User: The target is a bacterial PhnB-like domain-containing protein.

Target sequence: MQGFPKVKTCLWFDDQALPAAEFYCSLIPDSRIDNVGRYPEGNGMAEPGKVLIVEFTLAGTPYQGLNGGPHFMLDEAVSISVSTQDQAETDRLWDALTADGGEESQCGWLKDRFGLSWQIVPKRSVELLSGPKAAQVWPALMQMRKIDIAALEAAAG

Starting minibinder: SKEDEIFEEIAKELRKDIKKAVKDGDYEAFYELMMAAFAFKIMAKNPKIKKKFKKLMEDGVEALKKN

Computed backbone of the complex, before any changes:
Amino acid sequence: MQGFPKVKTCLWFDDQALPAAEFYCSLIPDSRIDNVGRYPEGNGMAEPGKVLIVEFTLAGTPYQGLNGGPHFMLDEAVSISVSTQDQAETDRLWDALTADGGEESQCGWLKDRFGLSWQIVPKRSVELLSGPKAAQVWPALMQMRKIDIAALEAAAG
Amino acid sequence: SKEDEIFEEIAKELRKDIKKAVKDGDYEAFYELMMAAFAFKIMAKNPKIKKKFKKLMEDGVEALKKN
């Protein structure tokens, strides 16, 4: 049994919490589904066996996915920021998260098909943007959707 | 609107703080403040407010180039 973390982040989904969590766990290393809570017989709320809540861990951080119905929608007020090691990891996550109804935003932001916002941020980009070449690198970033490390390197000169 | 007024005050404070970071040569502060400005830009619903945050970021870059 997973321990009892003192805090968890609960994310509201209409009815896709389990496929969303499975998707995220397939993308982020050291991730797993911790528990799937389902409606019991005689509950009066939903068909028995339907998923109510999913507990999952992404790279050591605990989350809950709640199938709360269409009453609330995730928006950019919450996002998961992923620090990536290189362009290949950046591309892999970007392509997967924006596929099948996901949407690109700007400067490494995106919204996935389940409505969750992400920031896909290569470690190298942070180094360049927070270093002495910032004045050259920031304008290049401001024109990007997915962050392109080579383009930032070229801007830095 | 009330939200617009709040965002305009935030933009004013961010502009001041970015100028200070540039003057101090504090690249990490500059990065954090620019990321904050961008976050407010995407959160703002009013296009005029989005433009204000874009402009303060552009001005910050220009100030850094002169420094």

Advisor: Every structure and outcome discussed here is a model's prediction, not an experimental measurement.

User: Can a design with E3->R out-bind the starting binder?

Advisor: Yes, it is predicted to, and it becomes the reference, the best design so far, on which further changes are made. Position 3 lies in the binder's first helix, where neither glutamate nor arginine keeps a lasting contact with the target. The charge reverses, but the contacts don't explain the gain.

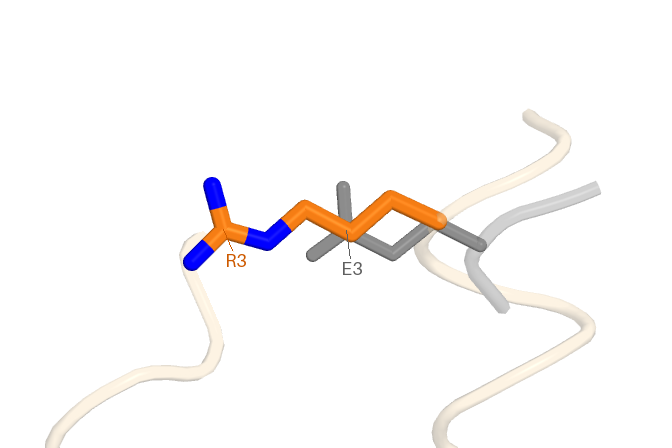
E3->R is shown with the old side chain in gray and the new in orange; target residues, otherwise blue, are too distant to appear. Dashes in these pictures mark polar contacts in a single prediction; the description keeps to bonds found in a majority of the models.

User: What verdict would you give Y27->I for binding the target?

Advisor: Unfavorable; predicted binding goes down. Y27, in the binder's second helix, lies against the target's S130, G131 and P132, where a helix runs into a loop. Isoleucine reaches only S130, and the binder's F30 loses touch with target A134. The broad ring probably covers this turn better than a short, branched side chain.

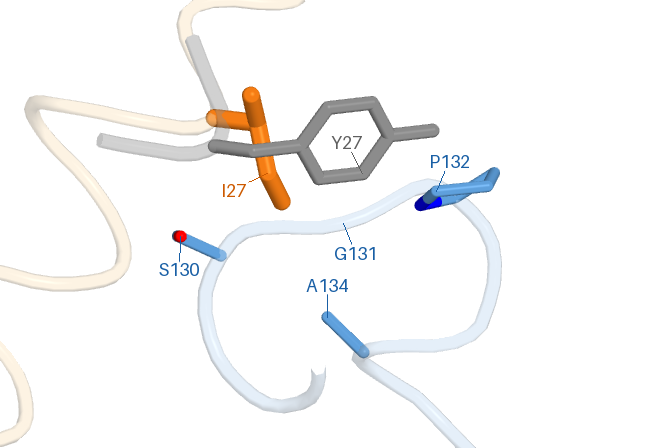
Y27->I beside target residues S130, G131, P132 and A134.

User: How would binding shift if the binder took on M57->R?

Advisor: It is predicted to weaken sharply. From the third helix, M57 rests on the target's W138 and M142, whereas arginine keeps only M142. Target A134 also trades its contact with binder F30 for one with Y27. A charged group seems poorly suited to this nonpolar patch.

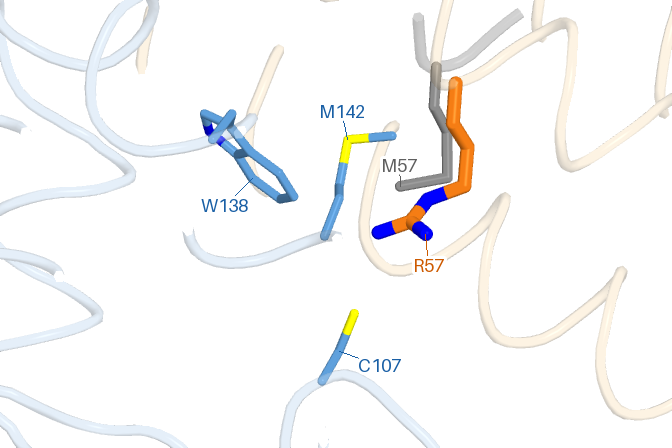
M57->R with the target's C107, W138 and M142.

User: Can the L64->K design out-bind the reference?

Advisor: No, it falls far short in the prediction. L64, in the third helix, sits against the target's A134 and A135. The lysine design can't be placed on the target with confidence, so its contacts are unknown. Plausibly, the alanine methyl groups suit leucine and offer a charge nothing to pair with.

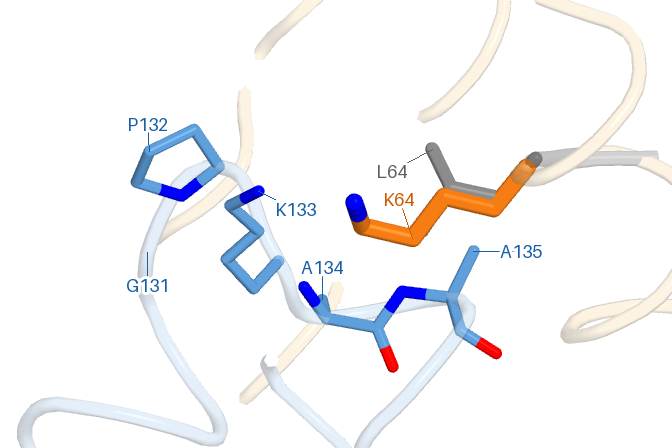
L64->K, overlaid on the reference's pose, near target G131, P132, K133, A134 and A135.

User: What is your verdict on M34->L?

Advisor: Unfavorable; modelled binding drops. M34, in the second helix, meets the target's W138, and so does leucine, so the contacts alone don't account for the loss. Both are hydrophobic, but methionine's flexible, unbranched chain may fit the indole ring more closely.

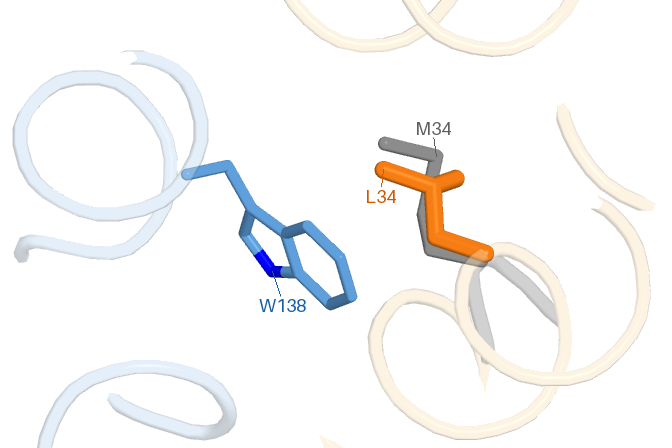
M34->L next to the target's W138.

User: How would binding respond to K41->S?

Advisor: It is not expected to shift, and the reference keeps K41. This second-helix lysine forms a hydrogen bond with the target's Q106, while serine makes no stable contact. The bond apparently adds little, perhaps because water can satisfy the same groups.

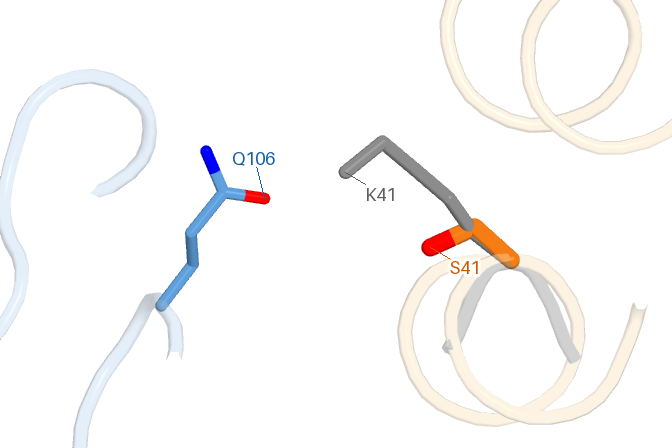
K41->S with the target's Q106.

User: Can V61->I bind better than the reference?

Advisor: No, the prediction is roughly a tie, so V61 stays. In the reference, this third-helix valine touches the target's P139. Isoleucine, one carbon larger, reaches target A135 and W138 as well. There seems to be room for it, but the added contacts bring no clear benefit.

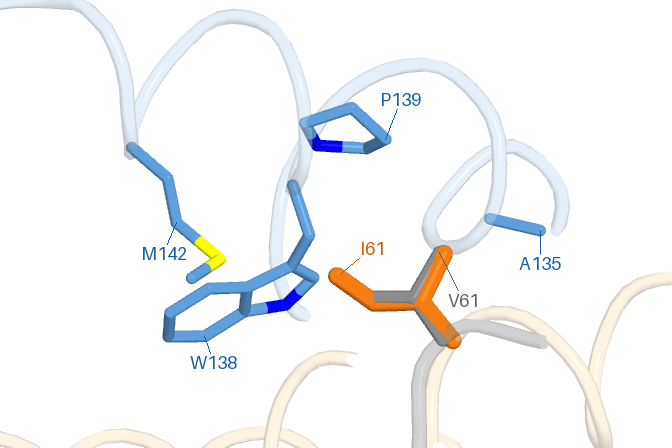
V61->I among target residues A135, W138, P139 and M142.

User: How would you judge M34->A?

Advisor: Very unfavorable; computed binding falls steeply. Alanine still touches the target's W138, but offers much less surface than methionine. Other binder contacts rearrange: V61 gains target W138, and Y27 replaces F30 against target A134. The interface may be settling around a gap it cannot fill.

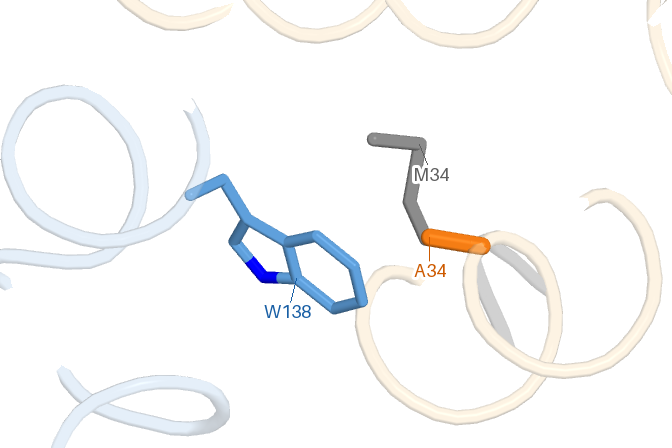
M34->A beside the target's W138.

User: What would happen to binding with M34->E?

Advisor: It is predicted to weaken greatly. Glutamate reaches the target's W138 as methionine does, but binder F30 parts from target A134. Although similar in length, glutamate ends in a carboxylate, which is probably costly to strip of water against an aromatic ring.

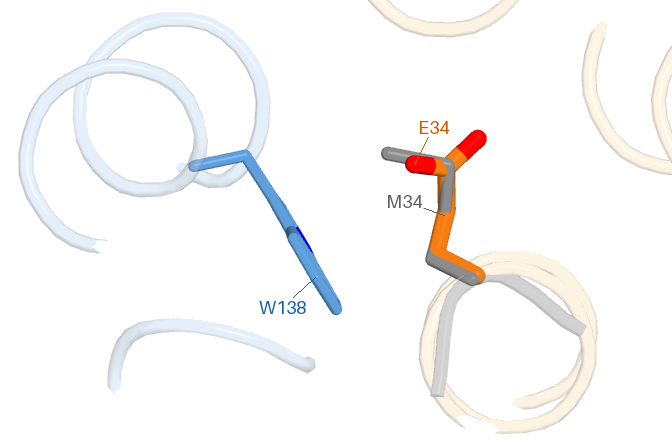
M34->E with target residue W138.

User: Can the M57->W design out-bind the reference?

Advisor: No, its predicted binding is far weaker. Tryptophan retains methionine's contacts with the target's W138 and M142 and adds C107, while binder F30 loses target A134. The rigid, bulky ring may crowd the site and disturb the fit nearby, so being hydrophobic doesn't seem to be enough here.

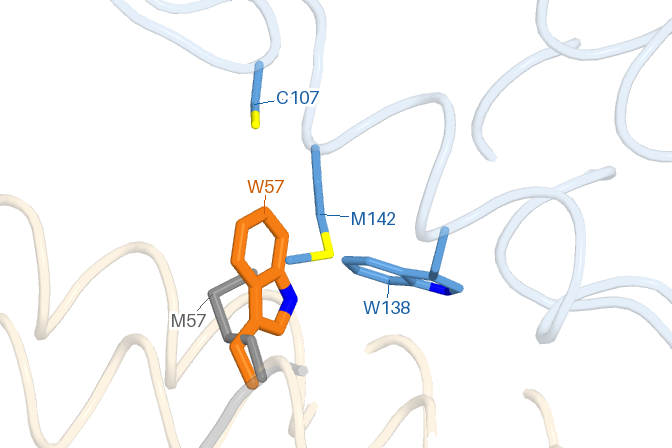
M57->W near the target's C107, W138 and M142.

User: What verdict would you give A39->K?

Advisor: Favorable; predicted binding goes up, and this design, carrying R3 and K39, becomes the reference. A39, in the second helix, only grazes the target's W109, whereas lysine lies against it. Its long hydrocarbon stem probably covers ring surface that alanine leaves bare. Tryptophan rings can also attract positive charges, though the contact doesn't establish that here.

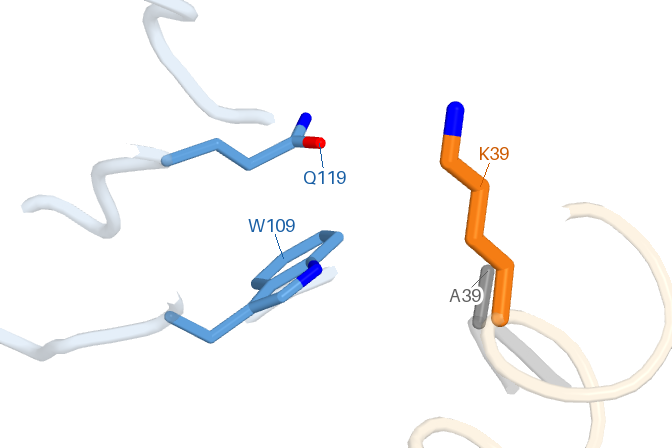
A39->K with target residues W109 and Q119.

User: How would binding shift with M34->F?

Advisor: It is expected to weaken severely. Phenylalanine preserves the contact with the target's W138, but binder F30 comes away from target A134, perhaps because the ring is too bulky. With leucine, alanine and glutamate also faring worse, position 34 appears to favor methionine's particular mix of size, flexibility and nonpolar character.

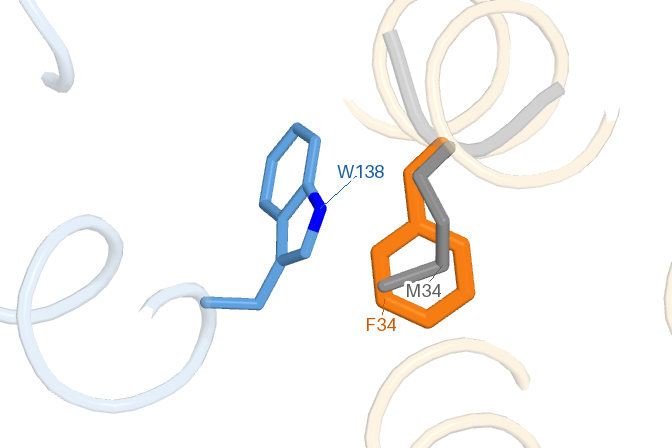
M34->F alongside the target's W138.

User: Can F38->M out-bind the reference?

Advisor: No, they are predicted to be about level, so the reference is unchanged. F38, in the second helix, touches the target's Q106, C107 and W109. Methionine keeps C107 and W109 but not Q106, and binder I42 loses its contact with target E76. An aromatic ring seems unnecessary when another nonpolar side chain takes its place.

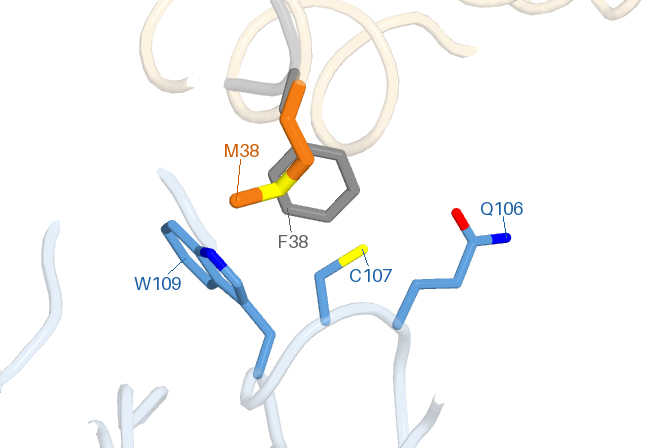
F38->M with the target's Q106, C107 and W109.

User: What is the verdict on Y27->L?

Advisor: Unfavorable; computed binding declines. In the current reference, Y27 covers the target's G131 and P132. Leucine holds only G131, and binder F30 again loses target A134. Like isoleucine, it misses the proline, suggesting that the tyrosine ring's contact with target P132 is worth keeping.

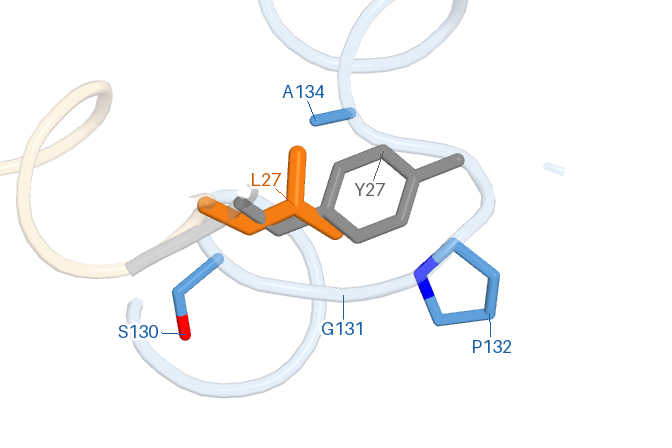
Y27->L near target S130, G131, P132 and A134.

User: How would binding move if the binder took on F38->N?

Advisor: It is predicted to become much weaker. Asparagine keeps the target's C107 but gives up Q106 and W109, and binder M57 separates from target W138. A polar amide may be a poor match for a spot that phenylalanine and methionine occupy about equally well.

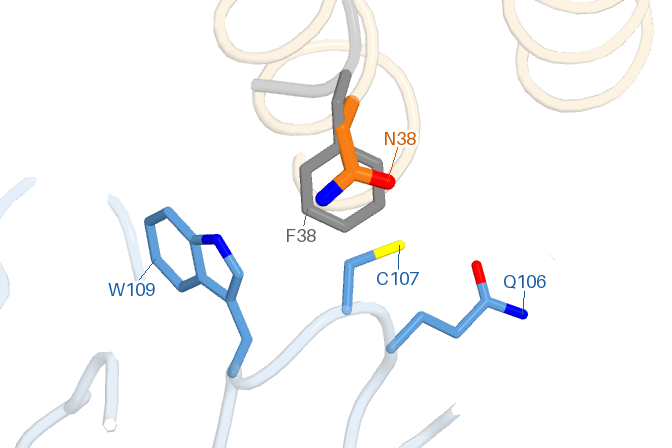
F38->N beside target residues Q106, C107 and W109.

User: Can the F38->V design out-bind the reference?

Advisor: Yes, in the prediction it can, and it becomes the reference. Valine touches only the target's C107, dropping phenylalanine's contacts with Q106 and W109. Asparagine drops the same ones, so that loss alone can't explain its result. Valine, however, is nonpolar and leaves binder M57 against target W138. A compact hydrophobic group may sit more easily here, though the contacts don't show why it beats phenylalanine.

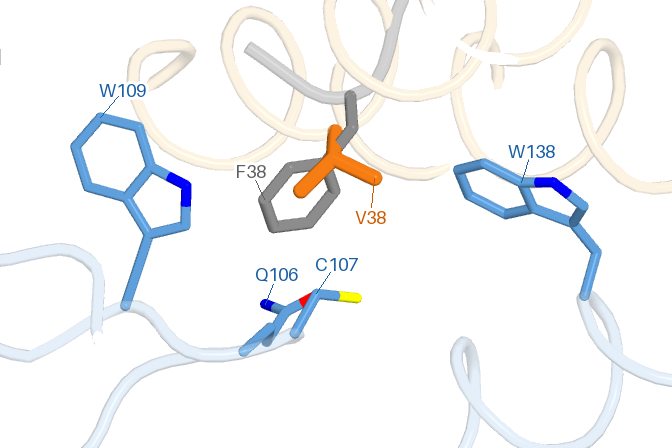
F38->V with the target's Q106, C107, W109 and W138.

User: Which design is best overall?

Advisor: The one combining E3->R, A39->K and F38->V, which is predicted to bind far better than the starting binder, with a confidently modelled interface.

Final sequence: SKRDEIFEEIAKELRKDIKKAVKDGDYEAFYELMMAAVKFKIMAKNPKIKKKFKKLMEDGVEALKKN

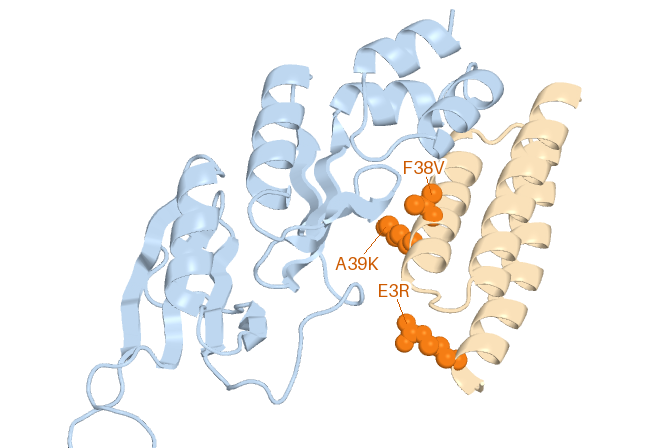
The final complex, with the target in pale blue, the binder in pale orange, and its changed side chains R3, V38 and K39 as orange spheres.

User: What does this target want from a binder?

Advisor: The predictions favor a closely fitted, mostly nonpolar face on the binder's second and third helices, centered on the target's W138. Against that ring, they prefer methionine at binder positions 34 and 57. They also favor the binder's aromatic Y27 over target G131 and P132, and nonpolar L64 against target A134 and A135. Binder F30, Y31 and M35 touch W138 too, but their importance is untested.

Toward the target's strands, the predictions favor a small hydrophobic valine at binder position 38, against target C107, and a long lysine at 39, against target W109. Binder position 41 tolerates serine, 61 tolerates isoleucine, and arginine at 3 is favored for reasons the contacts don't reveal. The final model also has a salt bridge from binder K45 to target E76, whose contribution is unknown.

In the binder, the predictions argue against charged side chains at 34, 57 or 64, bulky rings at 34 or 57, shortening or branching at 34, branched aliphatic replacements at 27, and a polar amide at 38.